# Designing a minibinder against an MmcQ/YjbR family protein

A tryptophan in a target loop offers its broad indole ring to three helices of a 78-residue minibinder. The target is an alphaproteobacterial DNA-binding protein of the MmcQ/YjbR family. All structures and outcomes here are computed predictions, and none comes from experiment.

Target sequence: MITLDDAVAYALGLPDTELSTSYGQPAVKVASNGRAFLYTGHERDTSFGLALDLDTIEMLKETDPDTYWQSAHYEGWPAVLVRYDSPDPERVRTMTERSRDWTAAKPKVRPRKRKA

Starting binder: GMTVAEKIQFKEKKFEEGEYDLEEAAIALLKILVKKGLDDVEEIIYMIANFLGMDDDDIKELYEDLKEEFEEFKKEIQ

Initially, binder Ile8, Leu33, Met47 and Phe51 surround that tryptophan, Trp77. Binder helices 3 and 4 meet target Tyr23, while helix 1 glutamates pair with target Arg35 and Lys106. Each trial modifies the best design so far, called the working design.

## Trial 1: p.Glu42Asp + p.Tyr46Glu + p.Met47Phe

This helix 3 combination is instructive because it greatly impairs predicted binding. The shorter Asp42 loses the hydrogen bond to target Tyr23, and Glu46 keeps Tyr23 but gives up target Ser22, Thr40 and Gly41. Phe47 retains methionine's partners, target His73, Tyr74 and Trp77, though a rigid ring may suit them less well. The three effects cannot be separated.

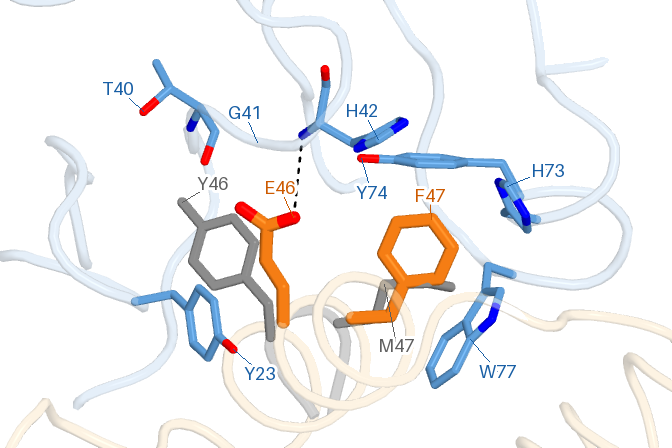
Substitutions p.Tyr46Glu + p.Met47Phe near target Tyr23, Thr40 and Trp77, with old side chains gray, new ones orange and target residues blue. Throughout, dashed lines are the polar contacts of just the one model drawn; a bond that most other predictions lack is treated as absent in the text.

## Trial 2: p.Ile8Leu + p.Leu52Ile

Grafting this pair onto the working design loosens its predicted grip. In helix 1, Leu8 loses isoleucine's contact with target Trp77, while binder position 52 stays marginal and the binder shifts. Both swaps exchange isomers, suggesting that branching matters even at equal size.

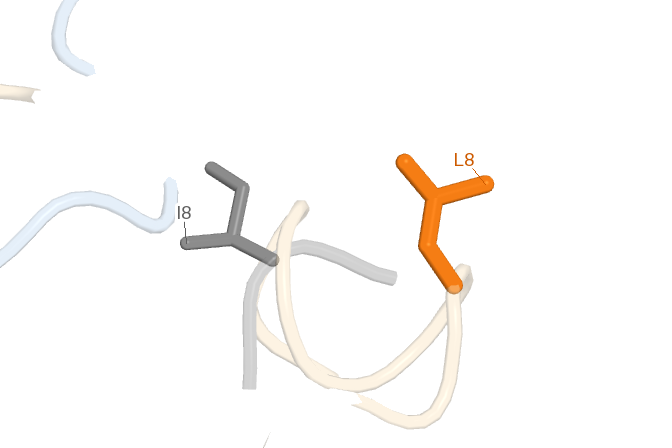
Substitution p.Ile8Leu, with the old binder laid onto the new pose.

## Trial 3: p.Leu38Asp + p.Glu43Ile

In the prediction, these substitutions appear to compromise binding severely. Binder loop residue Leu38 previously rests on target Ala72 and His73, and Glu43 on target His42 and His73. The variant cannot be placed reliably, so a penalty for putting charge into leucine's packing site is only a guess.

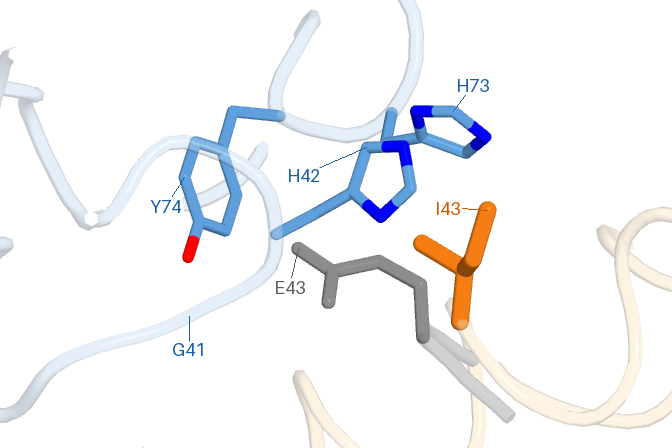
Substitution p.Glu43Ile near target His42 and His73.

## Trial 4: p.Glu16Asp + p.Tyr46Gly + p.Ala49Val

Versus the working design, this variant is predicted to bind better, and all three substitutions carry forward. Asp16 preserves the salt bridge to target Arg35, and Val49, like alanine, only grazes target Ser22. Gly46 surrenders tyrosine's packing and its hydrogen bonds to target Thr40, yet binder Tyr63 now reaches target Tyr23. Removing bulk may let the helices settle differently, but no substitution is tested alone.

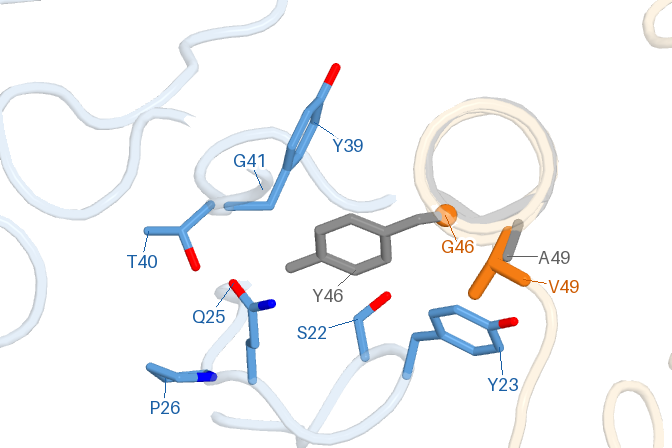
Substitutions p.Tyr46Gly + p.Ala49Val near target Ser22, Tyr23 and Thr40.

## Trial 5: p.Phe15Glu + p.Leu22Glu + p.Tyr63Ala

As for this trio, the binder ends up with far worse predicted binding. Beforehand, Phe15 lies against target Val109, Leu22 skims target Arg110, and Tyr63 meets target Tyr23. No dependable complex emerges, but added negative charge seems a poor exchange for these nonpolar surfaces, even beside a basic loop.

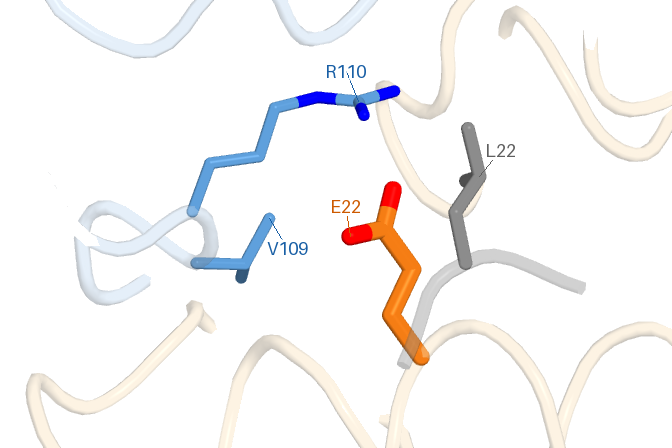
Substitution p.Leu22Glu, overlaid on the earlier pose near target Val109 and Arg110.

## Trial 6: p.Gln9Ile + p.Leu33Ile

With these isoleucines in place, predicted binding falls sharply. In the working design, Gln9 hardly reaches target Leu54, whereas Leu33 in helix 2 presses on target Trp77. Branching nearer the backbone might spoil that fit, although the variant's placement is too uncertain to tell.

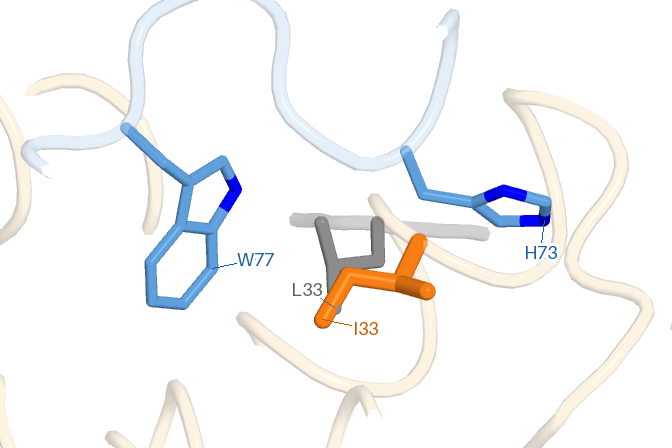
Substitution p.Leu33Ile near target His73 and Trp77.

## Trial 7: p.Leu29Val + p.Glu43Phe + p.Ile45Phe

This set deserves attention because it strongly impairs modelled binding. The original Leu29, Glu43 and Ile45 contact target Trp77, the His42 and His73 pair, and Tyr23, respectively. Valine may fall short and the phenyl rings may crowd helix 3, but there is no trustworthy arrangement to check this against.

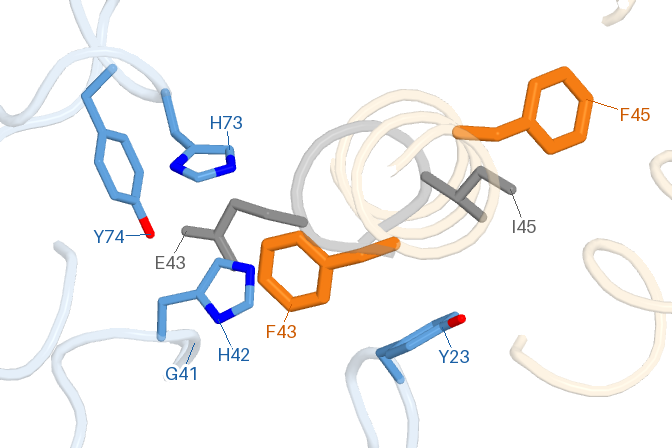
Substitutions p.Glu43Phe + p.Ile45Phe near target Tyr23, His42 and His73.

## Trial 8: p.Phe15Tyr + p.Glu43Ile

Adding this pair to the working design improves its predicted grip, and both are kept. Tyr15 retains target Val109, adds packing against target Arg35 and Arg110, and hydrogen-bonds to the Arg110 backbone, presumably through its new hydroxyl. Ile43 loses a hydrogen bond to the target His42 backbone but still touches both histidines. Its presence here shows that isoleucine at this position need not produce the loss seen in trial 3.

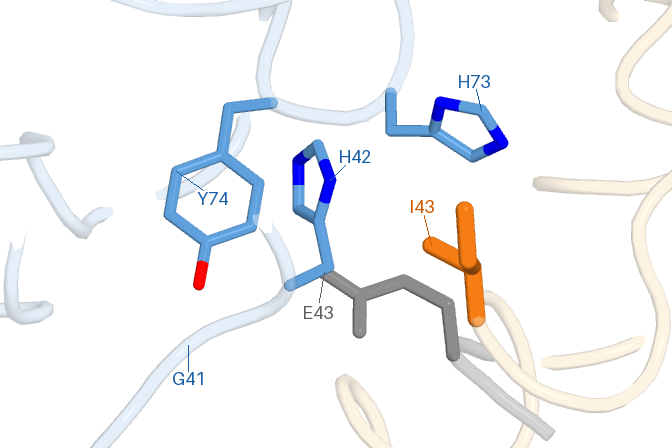
Substitution p.Glu43Ile beside target His42, His73 and Tyr74.

## Trial 9: p.Tyr15Lys + p.Ile59Met

As computed, these changes appear to weaken binding greatly. Lys15 holds none of tyrosine's contacts, perhaps because target Arg35 and Arg110 repel it. In helix 4, Met59 keeps target Tyr23 but loses Ser22. The binder shifts, and its salt bridges from Glu12 to target Lys106 and from Asp16 to target Arg35 break.

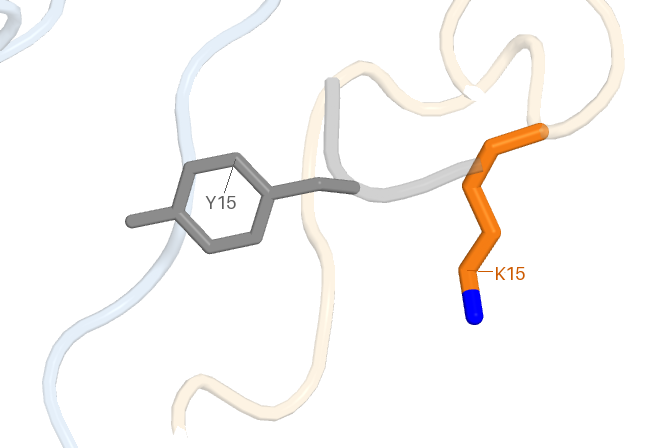
Substitution p.Tyr15Lys, with the old binder superimposed on the new pose.

## Trial 10: p.Tyr15Asp + p.Asn50Trp

Against the working design, this variant is expected to bind far worse. Asp15 finds no lasting partner. Trp50 extends beyond target Tyr39 to Ala51, Trp77, Pro78 and Ala79, but the binder moves and its Asp16 leaves target Arg35 and Pro107. More contact at one position need not improve the whole interface.

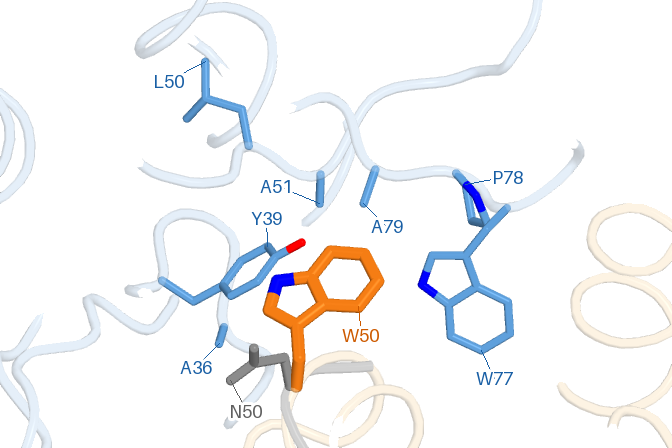
Substitution p.Asn50Trp near target Tyr39, Trp77 and Pro78.

## Trial 11: p.Asp21Met + p.Tyr63Leu

As for these substitutions, predicted binding ends up much weaker. Binder loop position 21 trades target Lys113 for Arg114, and Leu63 sits against target Tyr23, which Tyr63 by now only brushes. The contacts do not explain the loss, though removing an acid beside a basic segment could contribute.

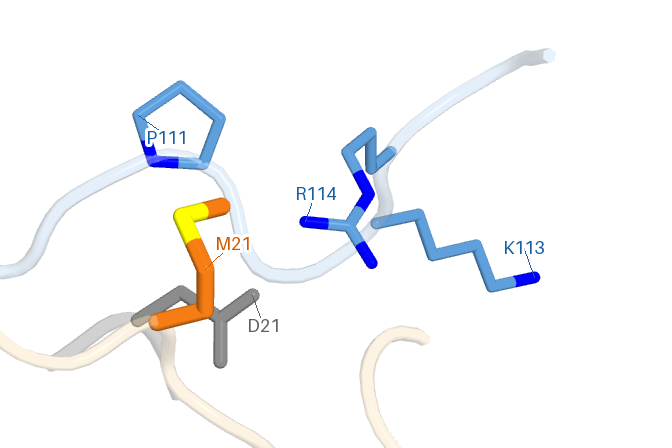
Substitution p.Asp21Met near target Lys113 and Arg114.

## Trial 12: p.Asp16Ala + p.Leu22Phe

With this pair in place, computed binding drops steeply. Ala16 still touches target Pro107 but has no carboxylate for target Arg35. In helix 2, Phe22 loses leucine's packing against target Arg112 and merely grazes Pro111. Either loss could matter.

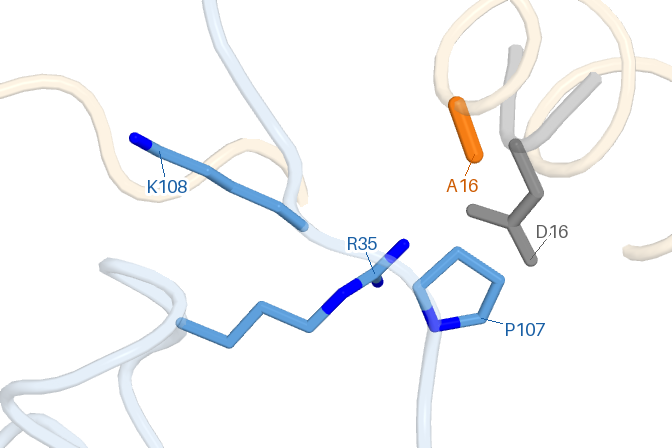
Substitution p.Asp16Ala near target Arg35 and Pro107.

## Trial 13: p.Gly46Trp + p.Asn50Trp

These tryptophans are worth a look because they badly impair predicted binding. They replace small residues a turn apart on helix 3, Gly46 near target Tyr23 and Asn50 against target Tyr39. Overcrowding is plausible, although the new contacts cannot be assigned.

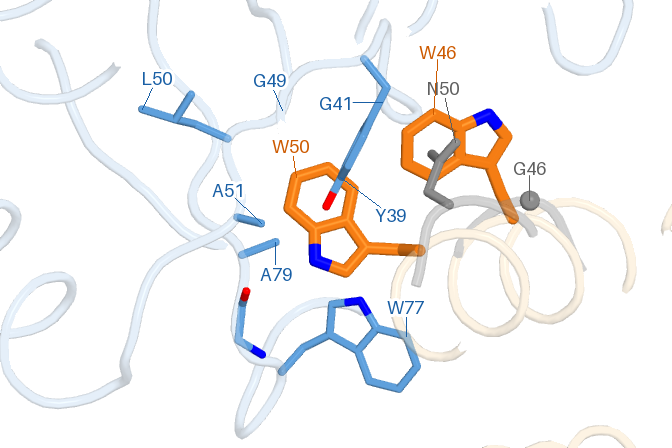
Substitutions p.Gly46Trp + p.Asn50Trp, overlaid on the earlier pose near target Tyr39, Gly41 and Trp77.

## Trial 14: p.Ile8Arg + p.Glu42Asp + p.Asp58Leu

Grafting these onto the working design greatly loosens its expected grip and leaves its position unresolved. Of the replaced residues, only Ile8 has a steady partner, target Trp77. That makes the charged Arg8 the natural suspect, without isolating it.

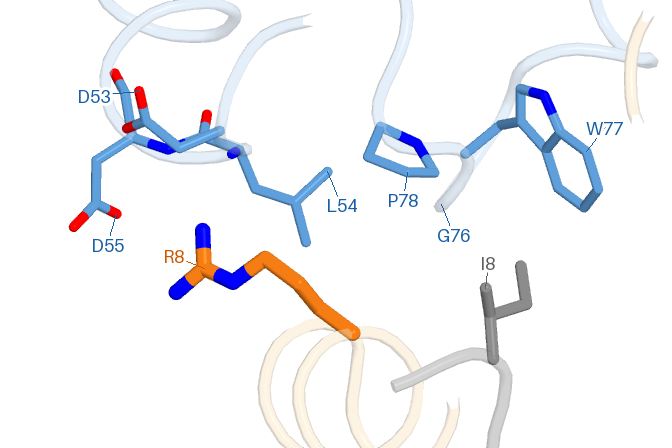
Substitution p.Ile8Arg, overlaid on the earlier pose near target Leu54, Gly76 and Trp77.

## Trial 15: p.Ile43Glu + p.Met47Phe + p.Val49Ala

According to the calculation, this combination appears to compromise binding heavily. Glu43 adds a hydrogen bond to target His73, Phe47 keeps methionine's aromatic neighbours, and Ala49 stays peripheral, so the contacts offer little explanation. Phe47 also features in trial 1, hinting that this site prefers a flexible chain.

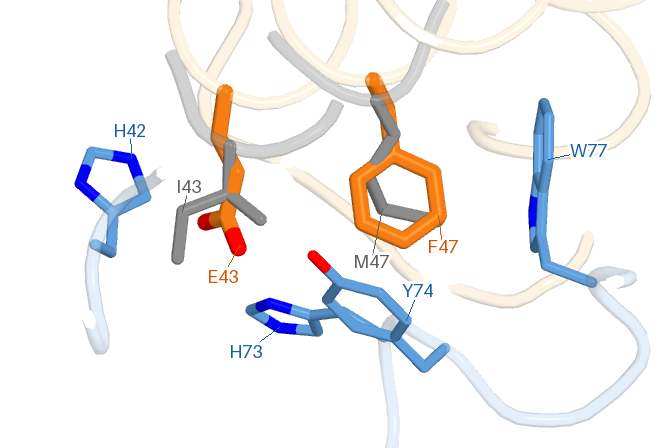
Substitutions p.Ile43Glu + p.Met47Phe near target His42, His73, Tyr74 and Trp77.

## Trial 16: p.Leu22Met + p.Asp57Glu

Compared with the working design, this variant is modelled to bind better, and both substitutions stay. Met22 keeps target Arg112 and gains a backbone-to-backbone hydrogen bond with Pro111, while Glu57 in helix 4 just reaches Arg112. Binder Asp21 gains contacts with target Arg112 and Arg114, although binder Glu61 loses its Arg112 salt bridge. Unbranched methionine may let this target loop lie closer, but Glu57 could share the credit.

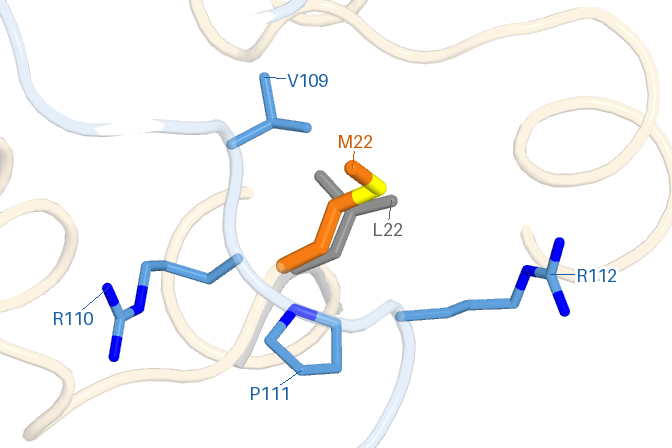
Substitution p.Leu22Met near target Pro111 and Arg112.

## Trial 17: p.Leu33Arg + p.Phe51Tyr

As for this pair, the binder ends up binding far worse in the prediction. Both residues still meet target Trp77, and Arg33 hydrogen-bonds to the target backbone at His73 and Glu75. However, binder Lys36 loses its bonds to the backbone of target Ala72 and Glu75. Arginine may compete with that lysine, and added polarity may suit the indole's surroundings poorly.

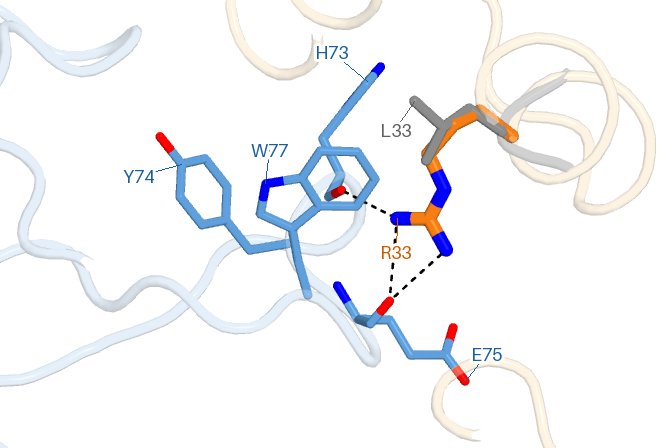
Substitution p.Leu33Arg near target His73, Glu75 and Trp77.

## The resulting design

The best design comes from trial 16 and is predicted to bind far better than the start. It carries p.Phe15Tyr + p.Glu16Asp + p.Leu22Met + p.Glu43Ile + p.Tyr46Gly + p.Ala49Val + p.Asp57Glu.

Final binder: GMTVAEKIQFKEKKYDEGEYDMEEAAIALLKILVKKGLDDVEIIIGMIVNFLGMDDEDIKELYEDLKEEFEEFKKEIQ

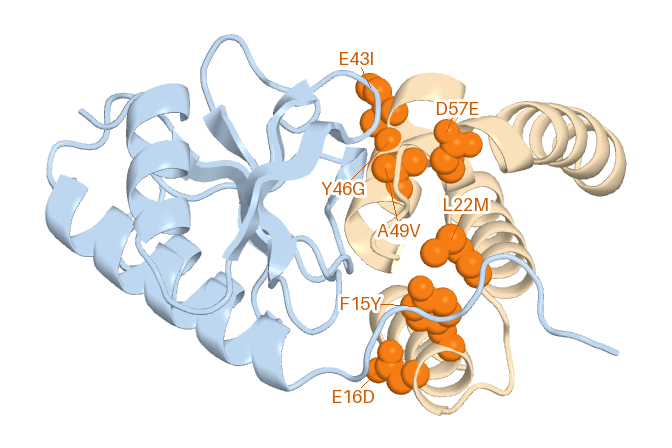
The final complex, with the target pale blue, the binder pale orange and side chains that differ from the start as orange spheres.

## What this target wants

Because substitutions come in groups, preferences at single positions are inferences. Around target Trp77, the predictions favor a nonpolar enclosure of binder Ile8, Leu29, Leu33, Met47 and Phe51, with Lys36 bonding to the nearby target backbone. On binder helix 3, they favor Ile43 against the target histidines, Ile45 and Val49 against target Tyr23, and small residues at 46 and 50.

Toward target Arg35 and the basic loop from Lys106 to Arg114, they favor a hydrogen-bonding aromatic at binder position 15, flexible methionine at 22, and acids at 12, 16 and 21. They argue against charge at 15, new charge or altered branching around target Trp77, and large rings at binder positions 22, 47 and 50.